Engineer: The target is a MobA-like NTP transferase domain-containing protein from Streptosporangiales.

Target sequence: MLTRVVAVLVTPGMAGAAPPGVDPAEFLTAMAEDTYEMIAGLELVRPVILSAGVPGLAEIAWPGTPVLPIGSPTGAFAALAALSEARADEAGPDEARADEARADEAGADEAGAETADEAVVVSGDAPDLPPLLIGKLFRELGRANLAVCPAEGGGAVAVAARLPVPGWAAPDLDEPDVVAAMRRRAPGPRMVATGPGWHRLRKPEDVTRLDPGLEGWDNTRALLM

Starting minibinder sequence: RKTIYSKTLTAEEFADGSELIELLEEYKDNYVVIYENSSGNYEVYFTTSARKAKLLKKFLKKR

Co-folded model of the target and the binder:
Amino acid sequence: MLTRVVAVLVTPGMAGAAPPGVDPAEFLTAMAEDTYEMIAGLELVRPVILSAGVPGLAEIAWPGTPVLPIGSPTGAFAALAALSEARADEAGPDEARADEARADEAGADEAGAETADEAVVVSGDAPDLPPLLIGKLFRELGRANLAVCPAEGGGAVAVAARLPVPGWAAPDLDEPDVVAAMRRRAPGPRMVATGPGWHRLRKPEDVTRLDPGLEGWDNTRALLM
Amino acid sequence: RKTIYSKTLTAEEFADGSELIELLEEYKDNYVVIYENSSGNYEVYFTTSARKAKLLKKFLKKR
Repeated sequence: MLTRVVAVLVTPGMAGAAPPGVDPAEFLTAMAEDTYEMIAGLELVRPVILSAGVPGLAEIAWPGTPVLPIGSPTGAFAALAALSEARADEAGPDEARADEARADEAGADEAGAETADEAVVVSGDAPDLPPLLIGKLFRELGRANLAVCPAEGGGAVAVAARLPVPGWAAPDLDEPDVVAAMRRRAPGPRMVATGPGWHRLRKPEDVTRLDPGLEGWDNTRALLM
Repeated sequence: RKTIYSKTLTAEEFADGSELIELLEEYKDNYVVIYENSSGNYEVYFTTSARKAKLLKKFLKKR
């Protein structure tokens, strides 16, 4: 049985998507919460929140969800590879305080700890991302080392990888043509797959990309009136 | 800014029922999810969203 982790990556720059009249920190938290709730509801995956300098994310995490500070967004997969397997109900209250925590690589650097076989890192600024797209990325890992959900306008909404991530891959959700960059570094063909694309909310006008008929972005929707 | 309210009750508090009844009245327009954790205590969750309640049930089941 494969062990799978899906993490929401949250960075301070994502607050820039907030439209006029909306507090940027509240908007970022709402987008991250919508994205988190989608991954928390996925079957057979361990949800994680990765904080790259964003305080207060423990408040959106349901009990047992790791909230891990990381020093840089590009360290996301390394943090997930280091994560020790733990039962969510044995962890007690989810007391990780990202705003007080020193950057520390999941706290699971002991030898012999179980790690996930596959991981997906999802950008926290995609509050309406359908869960179906995550499932498609996992399917691609049956035949590729990495799979990408490209973002409209550049970068990725999500990157999936078999763990450990190969050193050549260097996945970066903010790389403008991340698929081409990884494929140029790949030692062989067909090691980096693409799934269907989606959108990230990066600028205030991007809120018009949200489809009122979709479910799954209720926290963000509440701030948009 | 929490969109789900939760409270953990000890097994004794849950069996007594008085605090649970007060919570159910306070949050009477909410969906409720009750989960017995590995310590034998009861985690009680309230949300006004049917979708969040369904996701939360899935999350707790796999935890």

Analyst: All structures and binding effects here are computed predictions, not measurements.

Engineer: Binder loop residue R1 forms a salt bridge with target E33. In what direction, if any, would R1->G move predicted binding?

Analyst: Downward. Glycine only grazes E33, and binder T3 loses its hydrogen bond there. Binder K52 picks up a salt bridge to E33, but that apparently does not make up for the losses.

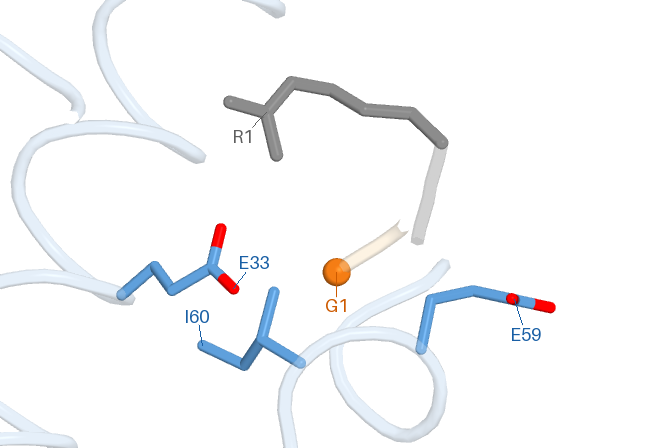
R1->G near target E33, E59 and I60, with the old binder overlaid on the new pose; old side chains are gray, new ones orange and target residues blue. Only one of the repeated predictions is pictured each time, with dashes for its possible hydrogen bonds; the text counts only contacts that most of the models share.

Engineer: F59, in the binder's third helix, packs against target A40, P47, W62 and P63. True or false: F59->Q strengthens predicted binding.

Analyst: False; it gets much weaker, and no reliable pose emerges. A flexible, polar amide is probably a poor substitute for a ring among these largely nonpolar residues.

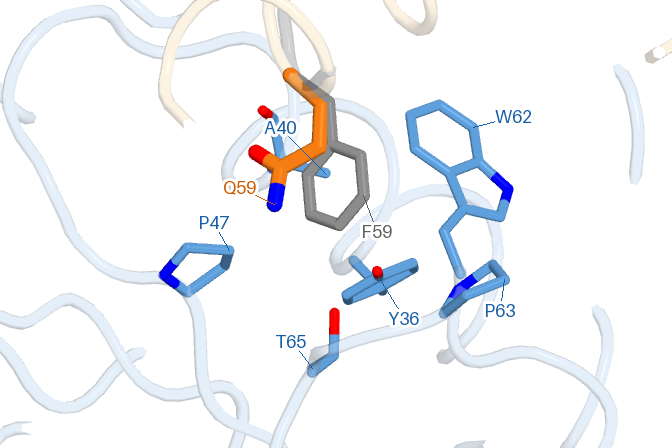
F59->Q overlaid on the earlier pose, with target A40, P47, W62 and P63.

Engineer: Binder loop residue K2 just brushes target E59. Would K2->E strengthen the modelled grip?

Analyst: No, it stays roughly where it was. The pose shifts, glutamate grazes target E33 and N219, and binder T3 loses its hydrogen bond to E33. The positive charge seems dispensable, and we keep the parent sequence.

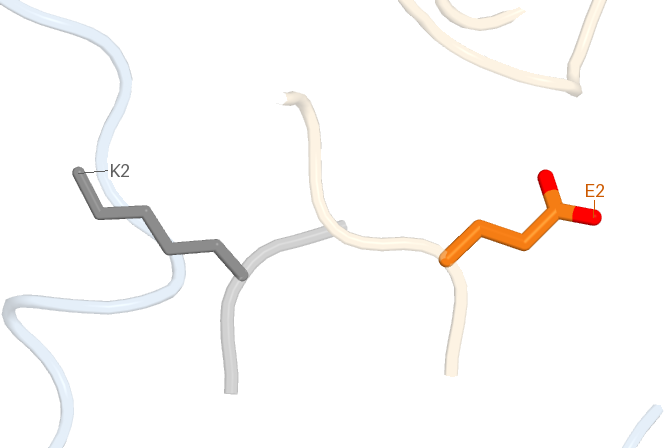
K2->E with the old binder overlaid on the new pose and no target residue close enough to draw.

Engineer: Next is R1->N + Y35->H + S38->Y. Of these binder residues, only R1 has a steady contact, its bridge to target E33. Will the target be bound less tightly?

Analyst: Yes, less tightly, by prediction. Asparagine hardly reaches E33, binder T3 loses its hydrogen bond, and H35 and Y38 make no lasting contact. The lost bridge is a plausible cause, though the substitutions cannot be separated.

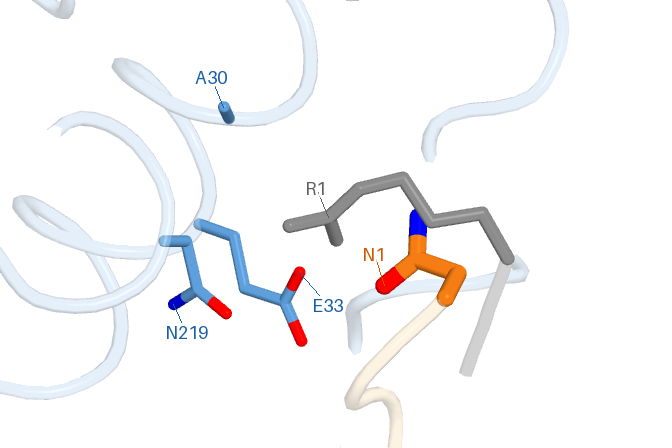
R1->N beside target A30, E33 and N219.

Engineer: Back to binder F59, against target A40, P47, W62 and P63. What's the predicted effect of F59->K?

Analyst: Negative, and strongly so. Again the binder finds no dependable pose. Lysine removes the ring and brings a charge into a nonpolar patch, where it is probably costly to bury.

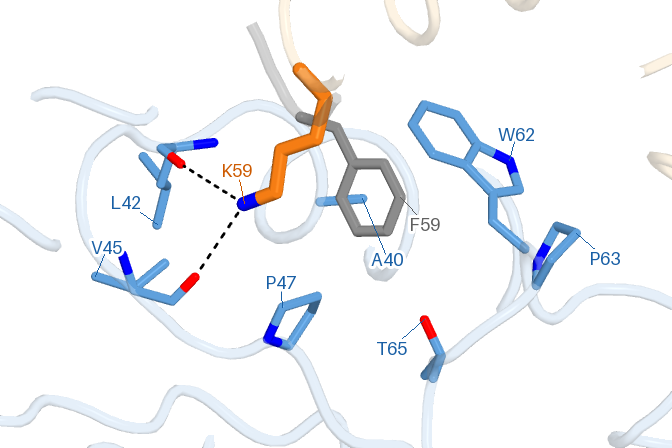
F59->K with target A40, P47, W62 and P63.

Engineer: Up, down or flat: how does K2->N, replacing the binder lysine that brushes target E59, affect predicted binding?

Analyst: Down. Asparagine makes no steady contact. Binder L55 stops packing on target E37, while binder K52 gains a bridge to target E33. The contacts don't clearly explain why asparagine fares worse than glutamate.

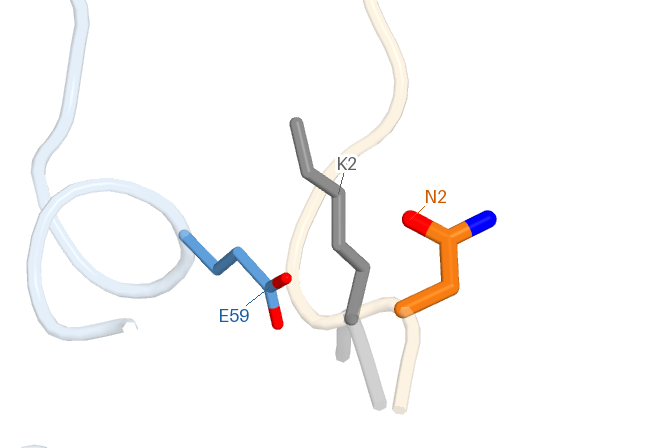
K2->N near target E59.

Engineer: Which way, if any, would F59->Y move predicted binding, given that binder ring's packing on target A40, P47, W62 and P63?

Analyst: Upward. Tyrosine keeps all that packing and adds hydrogen bonds to the backbone of target P63 and T65, and to the T65 side chain. The ring probably satisfies the nonpolar patch while its hydroxyl finds polar partners at the edge. This variant becomes the parent sequence.

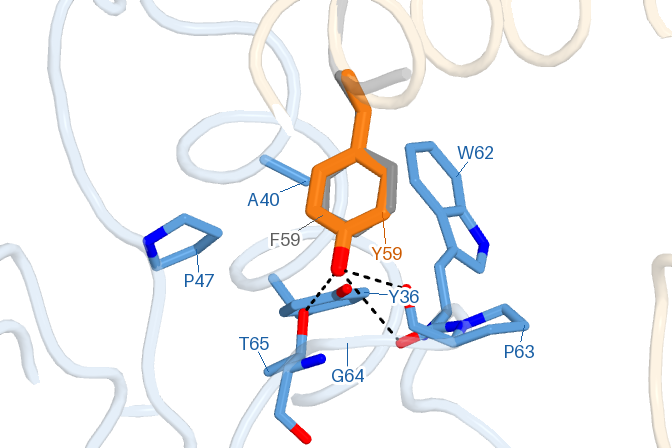
F59->Y among target A40, P47, W62, P63 and T65.

Engineer: L56, in the binder's third helix, rests on target W62. True or false: L56->V strengthens predicted binding.

Analyst: False; it gets much weaker. Valine still touches W62, but the pose shifts. Binder I4 leaves W62 and binder T3 loses its bond to target E33, despite new contacts from binder R51 to target D218 and binder L60 to target P63. In this setting, the shorter side chain may seat the helix differently.

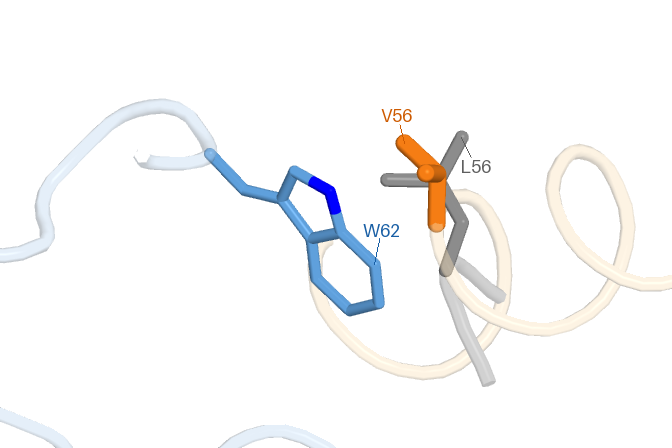
L56->V beside target W62.

Engineer: Binder loop residue I4 also packs on target W62. Would I4->T strengthen the grip?

Analyst: No, predicted binding barely moves. Threonine still packs on W62, and binder K58 comes against target G41. Threonine is branched like isoleucine and retains a methyl group, which may be enough here. The parent sequence keeps I4.

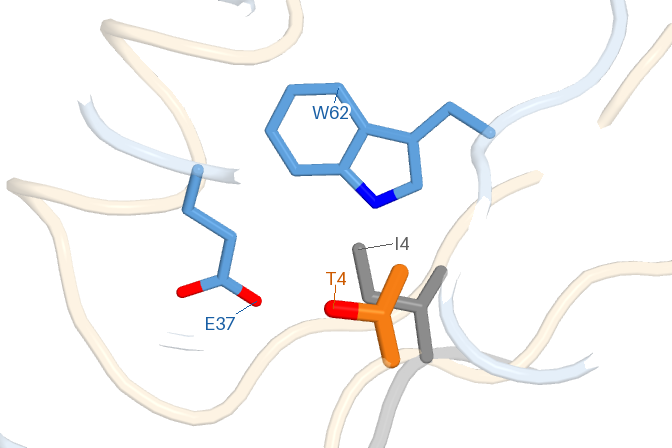
I4->T with target E37 and W62.

Engineer: S6, in the binder's first strand, has no steady target contact. Will the target be bound less tightly after S6->W?

Analyst: No, more tightly, the prediction says. Tryptophan lies along target E59, I60, A61, W62 and P63, and the binder's own E43 now meets P63. The broad ring probably covers surface that serine cannot reach, outweighing losses such as binder L55 leaving W62. W6 joins Y59 in the parent sequence.

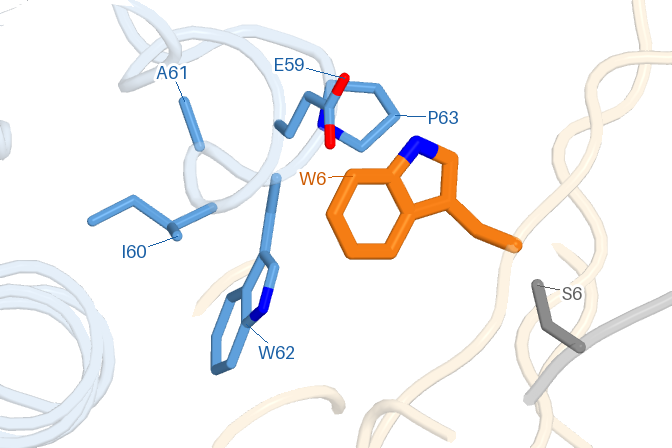
S6->W against target E59, I60, A61, W62 and P63.

Engineer: With W6 in place, binder L56 still rests on target W62. What's the predicted effect of L56->V now?

Analyst: Negative, by a wide margin. Valine keeps touching W62, but the pose shifts again. Binder I4 loses W62 and binder Y45 loses target P63, although binder L55 regains W62 and binder K58 reaches target G41 and E43. The harm seems to come from rearrangement around the valine.

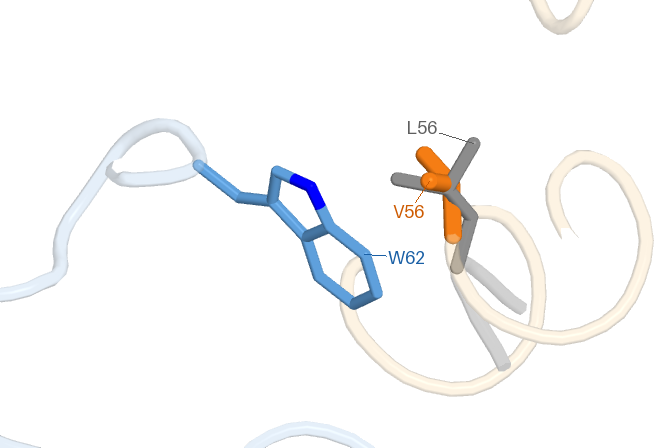
L56->V next to target W62.

Engineer: L55, in the binder's third helix, packs on target E37 and G41. Up, down or flat for predicted binding with L55->I?

Analyst: Flat. Isoleucine gives up those contacts and packs on target W62 instead, apparently an even trade between similar hydrophobic side chains. The parent sequence keeps L55.

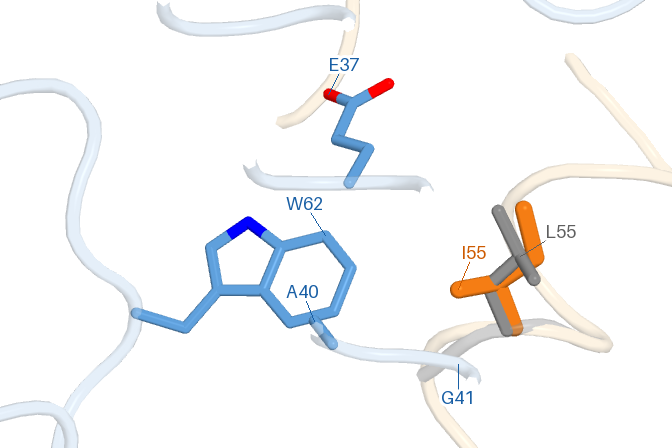
L55->I with target E37, A40, G41 and W62.

Engineer: Now K2->R + T3->S + L56->V. In the parent sequence, binder K2 packs on target E59 and hydrogen-bonds to its backbone, T3 hydrogen-bonds to target N219, and L56 rests on target W62. In what direction, if any, does predicted binding move?

Analyst: Upward. R2 has no steady contact, S3 only skims N219, and V56 stays on W62. Elsewhere, binder Y45 gains packing on W62 and binder R51 hydrogen-bonds to the backbone of target E215.

Valine alone is strongly unfavorable, so its effect evidently depends on the accompanying substitutions. The altered loop may let the binder settle differently, but no single substitution can take the credit. All three enter the parent sequence.

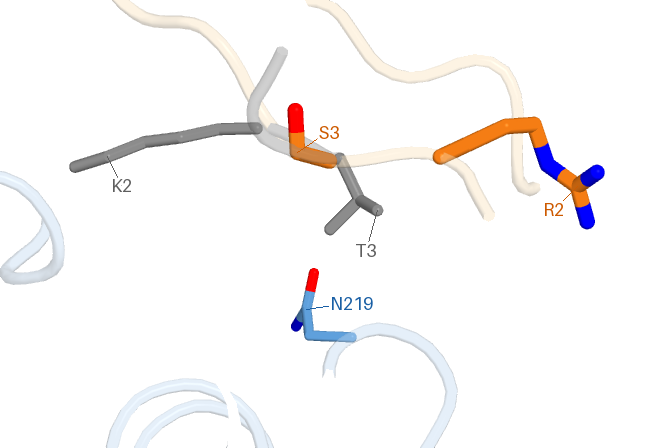
K2->R and T3->S near target N219, with the old binder overlaid on the new pose.

Engineer: Consider L55->A + Y59->W + K62->Q. Binder L55 packs on target E37 and G41. Binder Y59 packs on target A40, P47 and W62 and hydrogen-bonds to P63 and T65. Binder K62, in the same helix, packs on target V45 and bonds to the backbone of A40, L42 and V45. True or false: this variant strengthens predicted binding.

Analyst: False; it gets far weaker. A55 loses steady contact, W59 retains only the packing on target W62, and Q62 bonds to the backbone of target L44 instead. Alanine may be too short, tryptophan lacks the hydroxyl, and glutamine lacks the charge that suits backbone carbonyls. Their shares of the loss are unknown.

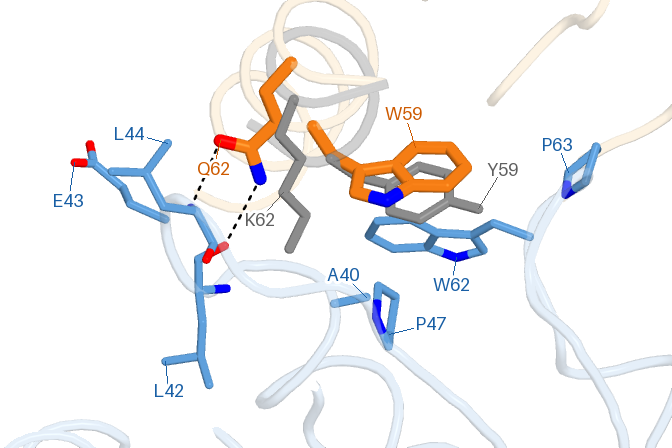
Y59->W and K62->Q with target A40, L42, L44, P47, W62 and P63.

Engineer: Next, R1->A + K58->Y + K62->R. Binder R1 by now has no steady contact, K58 in the third helix packs on target G41, and K62 bonds to the backbone of target A40, L42 and V45. Would this strengthen the modelled grip?

Analyst: No, it weakens it greatly. A1 makes no steady contact, and Y58 packs on and hydrogen-bonds to target E43. R62 keeps the bonds to A40 and L42 but loses V45. Binder W6 also lets go of target E59 and I60, and binder R51 loses its bond to target E215. Arginine's wider tip may fit this backbone site less well than lysine's, though the variant doesn't isolate that.

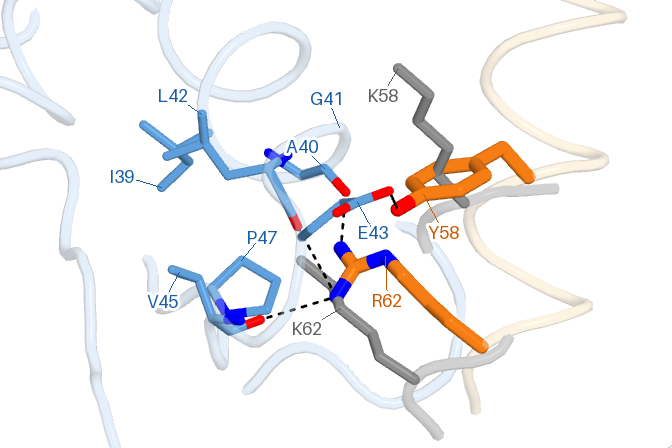
K62->R and K58->Y with target A40, G41, L42, E43 and V45.

Engineer: Binder R1 still has no lasting contact. Will the target be bound less tightly after R1->K?

Analyst: No, about equally tightly in the prediction. Lysine finds no steady partner either, while binder K52 gains packing on target D218. With the early salt bridge already gone, swapping positive residues here probably matters little. The parent sequence stands.

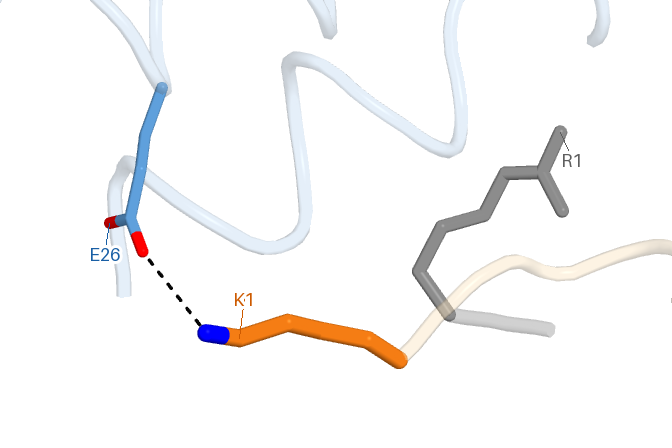
R1->K near target E26, with the old binder overlaid on the new pose.

Engineer: Which design comes out best overall?

Analyst: The one carrying K2->R + T3->S + S6->W + L56->V + F59->Y. It is predicted to bind far better than the starting design, with a confidently modelled interface.

Final sequence: RRSIYWKTLTAEEFADGSELIELLEEYKDNYVVIYENSSGNYEVYFTTSARKAKLVKKYLKKR

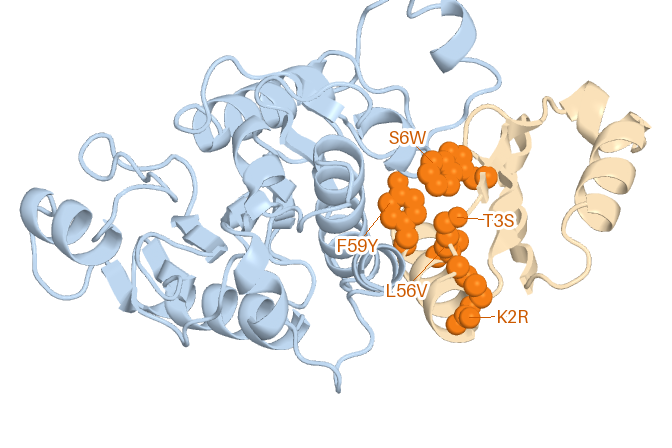
The whole final complex, with the target pale blue, the binder pale orange and side chains that differ from the start as orange spheres.

Engineer: What does this target want from a binder?

Analyst: The predictions favor covering the surface around target W62 and P63. Binder position 59 does best with tyrosine, whose ring packs on target A40, P47 and W62 while its hydroxyl can reach P63 and T65. Tryptophan at binder position 6 extends the coverage along target E59 to P63, with binder I4, Y45 and V56 also against W62.

Around that core, the best design has binder K62 on the backbone of target A40, L42 and V45, and binder K52 and R51 paired with target E37 and D218. Binder position 55 accepts leucine or isoleucine, and position 4 tolerates threonine.

The predictions argue against glutamine or lysine at binder position 59, and against valine at 56 without the accompanying loop substitutions. Binder R1 seems worth keeping while it bridges to target E33. Replacing binder K62 also looks risky, though that evidence comes only from combined variants.